Engineer: The target is a thioredoxin family protein from Chloroflexota, possibly just one domain of it: MALLQVVVAQHCPFCRDAEELARRARTWFPDLNIEILDLEADGAVKPDAVAAVPTFLLDGRVLALGNPRAEDLRRRLARRLAARCRGGGAHATYDPRDRS

The starting binder is a nanobody: QVQLQESGGGLVQPGGSLRLSCAASGSTVIPDFMGWYRQAPGKQRELVAAINSGGSTKYADSVKGRFTISRDNAKNTVYLQMNSLKPEDTAVYYCTAFDFGAIAGYWGQGTQVTVSS

The two are predicted to dock like this:
């Protein structure tokens, strides 16, 4: 199950918009897990890939910086989730019924 | 450690204009966000305008078309041009900035804006 993280900060006025976009993403992809990571919260650990807020991460890799348009976010999610399915196996064949 | 110094507040007649300035000092790093909040007596602090380092802006609905935020990244300074001022704009205006490298937000001391005949 894929994880969408939205990295935010309490003093960031643009970050509430990012949280709303993430909630909309659940309606497009119901199986998507969503986590809000507030960098100003006690015990928060900034992911190494993150250099700004807000930042959207899918399975730990940057998906979007700032607030993309909803259509753009949906398109990026669809592409990455499709690639995740193809790349999830340990092999890259287009004929899985390989015979000797 | 970032320090914010506000200027440009004061008393102005309805329909008048003011320009607020806020300089960030104590770091050579450009803050990721700078902006303005305001607080009238008995009310909660509200966002007025914000701008990120790339120039994208956000405004409260109540000030759209009348207020313009801009920033000078070379000076780490944000400006708020306030036109067509109304009595309901009367408030203490607070500058804010966010420094991603430090994971820290900052507030200025506030500057009074009073719109009265």
């Amino acid at each position: 199950m894929a994880l969408l993280q939205v990295v935010v900060a309490q003093h960031c006025p643009f970050c509430r918009d990012a949280e709303e976009l993430a909630r909309r993403a659940r309606t497009w992809f119901p199986d998507l897990n969503i986590e809000i990571l507030d960098l100003e919260a006690d015990g928060a650990v900034k992911p190494d890939a993150v250099a700004a807020v807000p930042t959207f991460l899918l399975d730990g890799r940057v998906l979007a910086l700032g607030n993309p348009r909803a259509e753009d976010l949906r398109r990026r999610l669809a592409r990455r989730l499709a690639a995740r399915c193809r790349g999830g196996g340990a092999h890259a064949t287009y004929d899985p019924r390989d015979r000797s | 450690q970032v320090q914010l110094q506000e200027s440009g507040g004061g008393l102005v007649q309805p329909g008048g204009s003011l320009r607020l300035s806020c300089a960030a000092s104590g770091s050579t790093v450009i803050p990721d966000f700078m902006g303005w909040y305001r607080q009238a007596p008995g009310k909660q602090r509200e966002l007025v305008a914000a701008i990120n380092s790339g120039g994208s802006t956000k405004y409260a609905d109540s000030v759209k078309g009348r207020f313009t935020i801009s920033r000078d990244n070379a000076k780490n300074t944000v400006y708020l041009q306030m036109n067509s001022l109304k009595p309901e704009d009367t408030a203490v205006y607070y500058c804010t900035a966010f420094d991603f490298g430090a994971i820290a937000g900052y507030w200025g001391q506030g500057t009074q804006v009073t719109v009265s005949s």

Where does it sit?

Analyst: The modelled site includes the target's helical Pro13, Phe14 and Asp17, and loop residues such as His11, Cys12, Leu39, Glu40, Lys46 and Val50 through Val53. Numbering is sequential along each chain, without an antibody scheme. All structures and binding effects here are computed predictions, not laboratory measurements.

Engineer: Does giving the binder valine in place of Ile103 and threonine in place of Gly105 reduce its affinity?

Analyst: No, predicted affinity increases. In CDR3, Val103 keeps the contact with the target's Leu39. Gly105 only grazes the target's His11 and Glu40, whereas threonine rests against His11 and hydrogen-bonds to Glu40 through backbone and side chain. The binder's Asp32 and Phe33 gain contacts too, though its Lys58 loses a hydrogen bond. Neither mutation can take sole credit, and both enter the parent sequence, the best design so far.

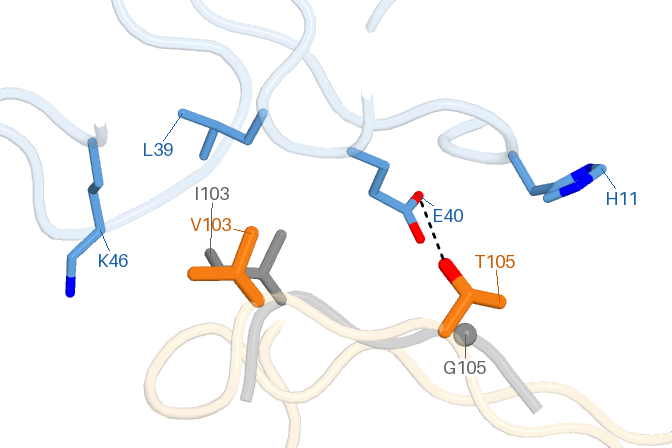
Valine in place of Ile103 and threonine in place of Gly105, with old side chains gray, new ones orange, and the target's His11, Leu39, Glu40 and Lys46 blue. Only one of the repeated predictions is pictured each time, with dashes for its possible hydrogen bonds; the discussion ignores those that don't recur across predictions.

Engineer: Is a design with phenylalanine in place of Asp32, histidine in place of Lys58 and glycine in place of Thr105 an improvement?

Analyst: No, it is a large predicted regression, with no reliable pose. In the parent, Lys58 of CDR2 forms a salt bridge with the target's Asp17, which a shorter, mostly neutral histidine would probably lose. The contacts of the binder's Asp32 and Thr105 are also at stake, so the cause is unresolved.

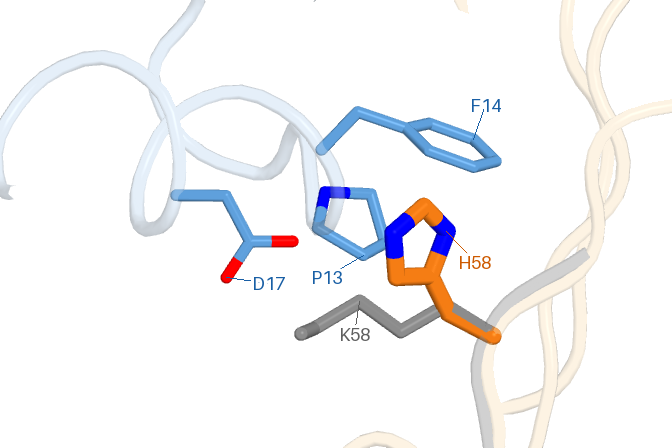
Histidine in place of Lys58, overlaid on the parent's pose, with the target's Pro13, Phe14 and Asp17.

Engineer: Do proline in place of Phe33 and arginine in place of Lys58 impair binding?

Analyst: Yes, predicted binding is impaired, and the placement becomes uncertain. Phe33, in CDR1, covers the target's His11 through Phe14 and Val53. Arginine preserves the positive charge, so I suspect proline, which removes the aromatic ring and constrains the backbone, but the effects aren't separated.

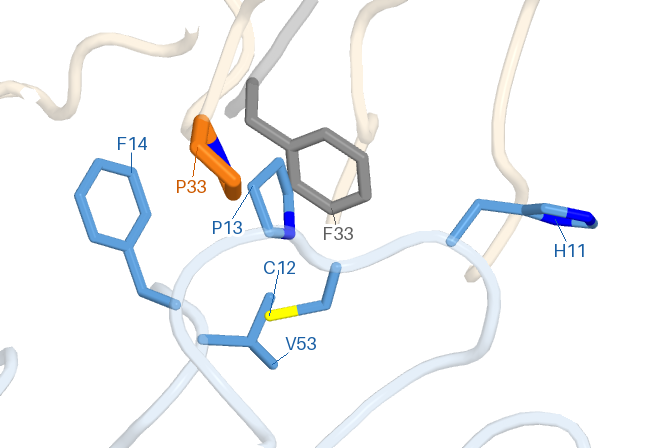
Proline in place of Phe33, with the target's His11, Cys12, Pro13, Phe14 and Val53.

Engineer: Should I avoid combining leucine in place of Phe33, leucine in place of Ile51 and threonine in place of Lys58?

Analyst: Yes, predicted binding drops sharply, and no convincing pose emerges. The binder's Ile51 only brushes the target's Phe14. Likelier causes are the loss of Phe33's flat ring and of the charge that pairs with the target's Asp17.

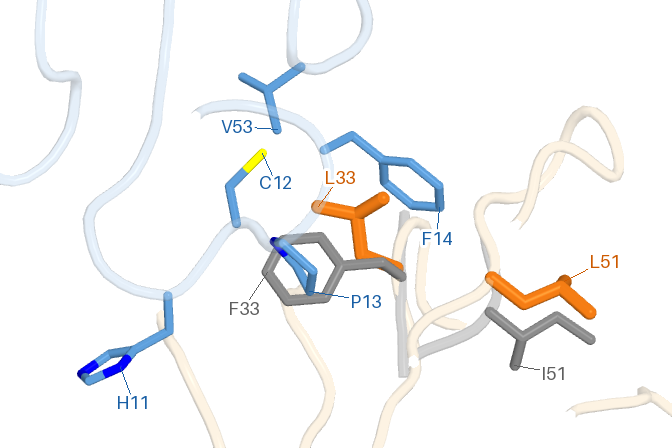
Leucines in place of Phe33 and Ile51, with the target's His11 through Phe14 and Val53.

Engineer: I'm planning to put tryptophan in place of Asp32. What happens to binding?

Analyst: Predicted binding stays put. Like aspartate, tryptophan touches the target's Ala52 and hydrogen-bonds to its Val53 backbone. It adds packing against Val53, while the binder's Phe33 loses the target's His11. There seems to be room for bulk but no net reward, so the parent sequence keeps Asp32.

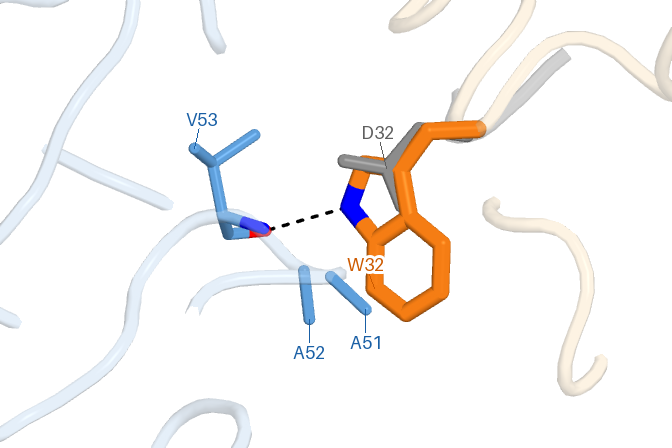
Tryptophan in place of Asp32, with the target's Ala51, Ala52 and Val53.

Engineer: Do tryptophan in place of Phe33, isoleucine in place of Ala50 and tyrosine in place of Phe100 reduce affinity?

Analyst: Yes, predicted affinity falls steeply, without a dependable pose. The parent's Ala50 lies against the target's Pro13 and Phe14, and its Phe100 nestles among the target's Leu39, Lys46 and Val50 through Val53. Every mutation enlarges a residue already in contact, so crowding is plausible, as is a poor fit for tyrosine's hydroxyl in mostly nonpolar surroundings.

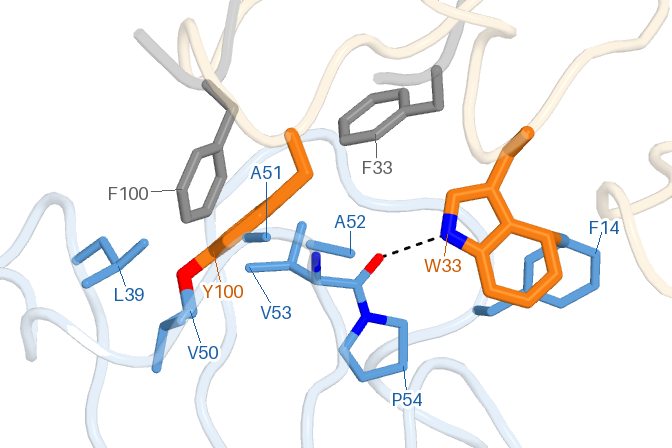
Tyrosine in place of Phe100 and tryptophan in place of Phe33, with target residues including Phe14, Leu39 and Val50 through Pro54.

Engineer: Does valine in place of Phe98 represent an improvement?

Analyst: No, the prediction is a severe regression, with no trustworthy placement. This CDR3 ring spans the target's Ala9, Glu40 and Val53. Valine is hydrophobic too, but probably too short to fill that space. As the only mutation, it accounts for the loss.

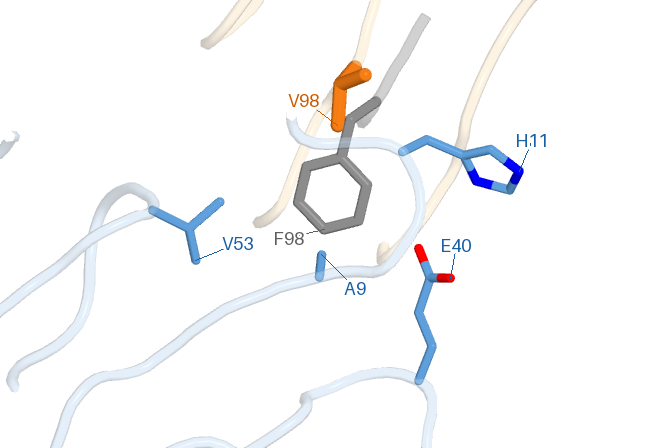
Valine in place of Phe98, with the target's Ala9, His11, Glu40 and Val53.

Engineer: Does isoleucine in place of Thr57 impair binding?

Analyst: No, predicted binding is left intact. Either residue at this CDR2 position only skims the target's Phe14, so extra hydrophobicity probably has little to act on. The binder's Lys58 regains a hydrogen bond to the target's Pro13 backbone without evident benefit. Thr57 stays.

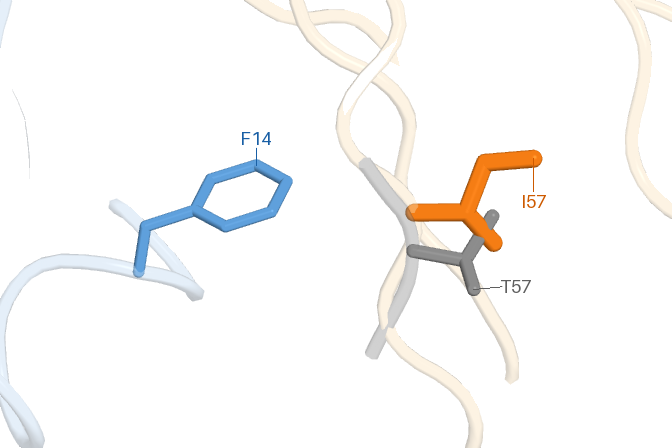
Isoleucine in place of Thr57, with the target's Phe14.

Engineer: Should glycine in place of Phe33 with phenylalanine in place of Thr105 be avoided?

Analyst: Yes, modelled binding drops heavily, and the pose is unresolved. Glycine removes the side chain covering the target's Cys12, Pro13 and Phe14, while phenylalanine brings a bulky nonpolar ring near its charged Glu40. Either could be responsible.

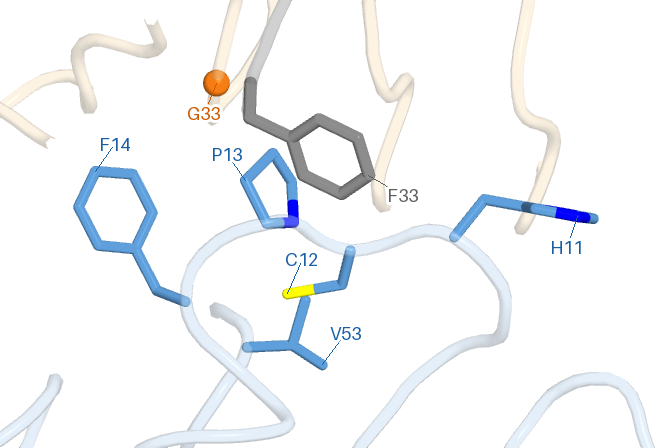
Glycine in place of Phe33, with the target's His11 through Phe14 and Val53.

Engineer: What happens with threonine in place of Asn52, lysine in place of Ser53 and aspartate in place of Lys58?

Analyst: Predicted binding decreases, and the nanobody shifts. Asp58 trades lysine's partner, the target's Asp17, for a salt bridge with its Arg76 and contacts with its Leu65, perhaps because like charges repel. The binder's residue 52 leaves the target's Phe14, its residue 53 still finds no steady partner, and its Phe33 and Tyr37 lose the target's His11. The new contacts apparently don't compensate.

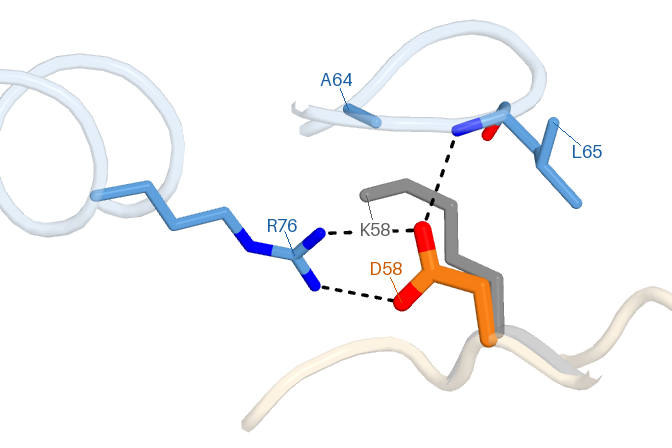
Aspartate in place of Lys58, with the parent overlaid on the new pose beside the target's Ala64, Leu65 and Arg76.

Engineer: Do aspartate in place of Ala50, histidine in place of Phe98 and tyrosine in place of Ala104 reduce affinity?

Analyst: Yes, expected affinity falls greatly, and no pose is credible. Aspartate would put a charge against the target's nonpolar Pro13 and Phe14, and histidine is smaller and more polar than Phe98. Tyrosine adds bulk where alanine hardly reaches the target's Glu40. Their shares of the loss are unknown.

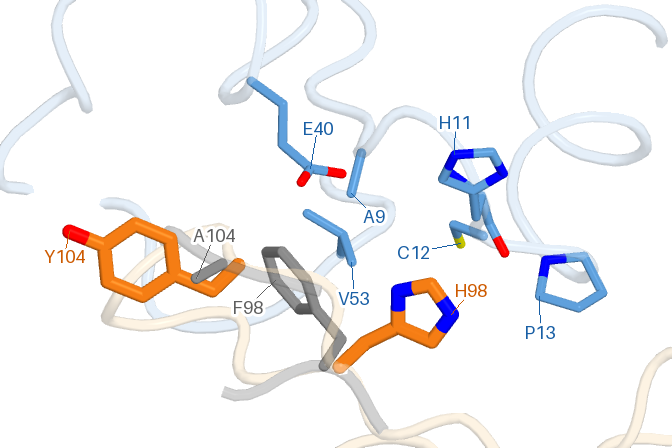
Histidine in place of Phe98 and tyrosine in place of Ala104, overlaid on the parent's pose, with target residues including Ala9, His11, Glu40 and Val53.

Engineer: Is phenylalanine in place of Asp32 with isoleucine in place of Phe33 an improvement?

Analyst: No, it is a predicted regression. Phe32 lies against the target's Ala52 and Val53 but lacks the hydrogen bond to the Val53 backbone. Ile33 keeps the target's Cys12 and Phe14 while losing His11, Pro13 and Val53. Since tryptophan is tolerated at 32, the reduced coverage at 33 seems a likelier cause than bulk.

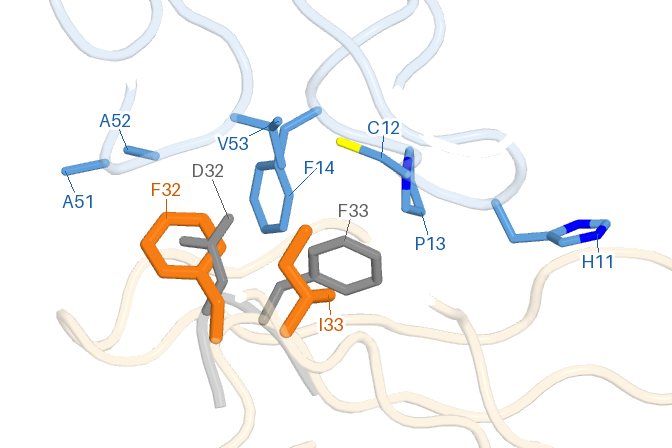
Isoleucine in place of Phe33 and phenylalanine in place of Asp32, with the target's His11 through Phe14 and Ala51 through Val53.

Engineer: Does asparagine in place of Asp32 impair binding?

Analyst: No, it improves predicted binding and joins the parent sequence. Asparagine keeps the contact with the target's Ala52 and the hydrogen bond to its Val53 backbone, and adds packing against Val53. The binder's Gly101 gains a backbone hydrogen bond to the target's Lys46, though its Phe33, Phe98 and Thr105 each give up some contact. Tryptophan also removes the charge yet brings no gain, so a compact neutral amide may suit this spot particularly.

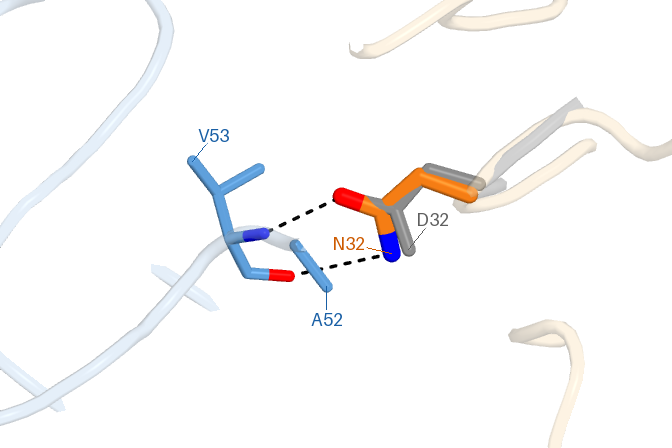
Asparagine in place of Asp32, with the target's Ala52 and Val53.

Engineer: Should I avoid phenylalanine in place of Pro31, arginine in place of Ser56 and asparagine in place of Gly101?

Analyst: No, together they boost predicted binding, and the parent sequence takes all three. The contacts hardly explain why. The binder's residue 31 has no steady partner before or after, Arg56 still skirts the target's Phe14 and now just reaches its Asn67, and Asn101 keeps the backbone bond to its Lys46.

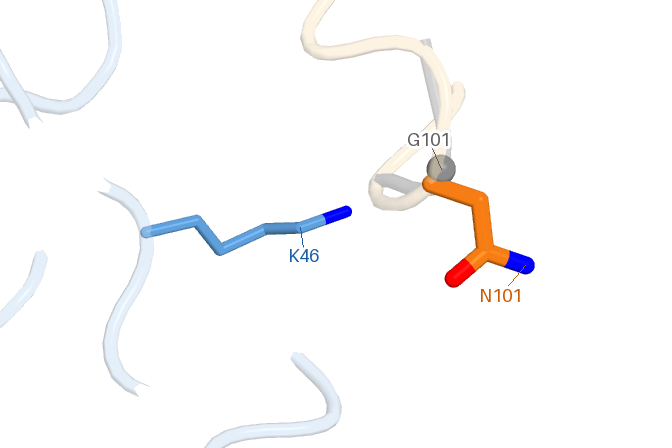
Asparagine in place of Gly101, with the target's Lys46.

Engineer: I'm planning leucine in place of Phe33 and histidine in place of Arg56. What happens?

Analyst: Predicted binding decreases. Leucine holds the target's Cys12 and Phe14 but loses His11 and Pro13, and the binder's Tyr37 loses its hydrogen bond to the His11 backbone. His56 gives up only a faint touch on the target's Asn67. The resemblance to Ile33 suggests that aliphatic side chains cover this patch less well than the ring.

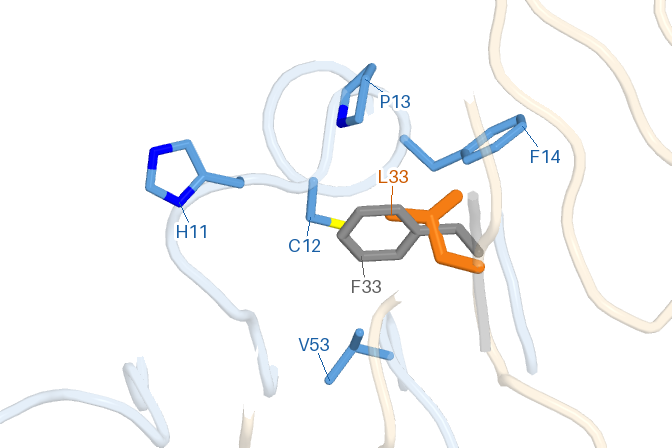
Leucine in place of Phe33, with the target's His11 through Phe14 and Val53.

Engineer: Do serine in place of Asn32, glutamine in place of Thr57 and isoleucine in place of Phe98 reduce affinity?

Analyst: Yes, predicted affinity plunges, leaving no reliable pose. Isoleucine replaces the ring against the target's Ala9 and Val53, echoing the loss with valine alone. Serine may also weaken contact with the target's Ala52 and Val53, while the binder's residue 57 is peripheral.

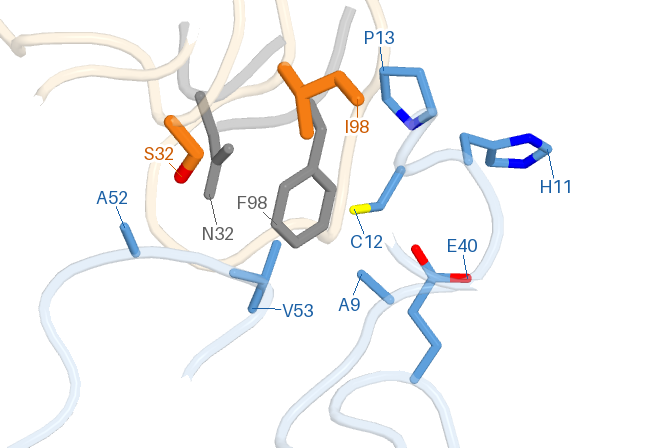
Isoleucine in place of Phe98 and serine in place of Asn32, with target residues including Ala9, Ala52 and Val53.

Engineer: Does asparagine in place of Thr105 represent an improvement?

Analyst: No, predicted binding is neither better nor worse, so Thr105 stays. Threonine leans on the target's His11 and hydrogen-bonds to its Glu40, whereas asparagine only grazes them. Those contacts therefore seem dispensable in this parent.

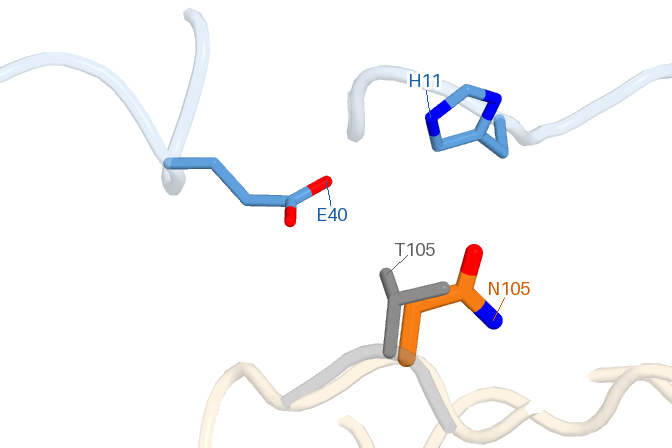
Asparagine in place of Thr105, with the target's His11 and Glu40.

Engineer: Which design is best overall?

Analyst: The one carrying Phe31, Asn32, Arg56, Asn101, Val103 and Thr105. It is predicted to bind far better than the start, with moderate confidence in the interface. Its sequence is: QVQLQESGGGLVQPGGSLRLSCAASGSTVIFNFMGWYRQAPGKQRELVAAINSGGRTKYADSVKGRFTISRDNAKNTVYLQMNSLKPEDTAVYYCTAFDFNAVATYWGQGTQVTVSS

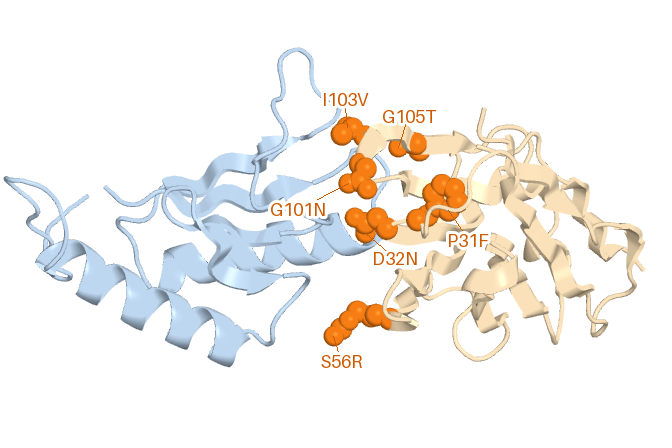
The final complex, with the target pale blue, the binder pale orange and side chains differing from the start as orange spheres.

Engineer: So what does this target want from a binder?

Analyst: The predictions favor phenylalanines on its largely nonpolar patches: Phe98 against the target's Ala9 and Val53, Phe33 over its His11 through Phe14, and Phe100 between its Leu39 and its loop from Lys46 to Val53. The evidence is firmest for Phe98, since the others change only alongside further mutations.

Around these, they favor asparagine at binder position 32, bonding to the target's Val53 backbone, and probably a small residue at 50 and lysine at 58, opposite the target's Asp17. The framework contributes Tyr37 and Trp107 at the target's His11, and Leu47 at its Pro13. Binder position 57 accepts threonine or isoleucine, and 105 threonine or asparagine. The predictions argue against shrinking Phe98 and, less directly, against replacing Phe33, putting bulk or charge at 50, or giving up the lysine at 58.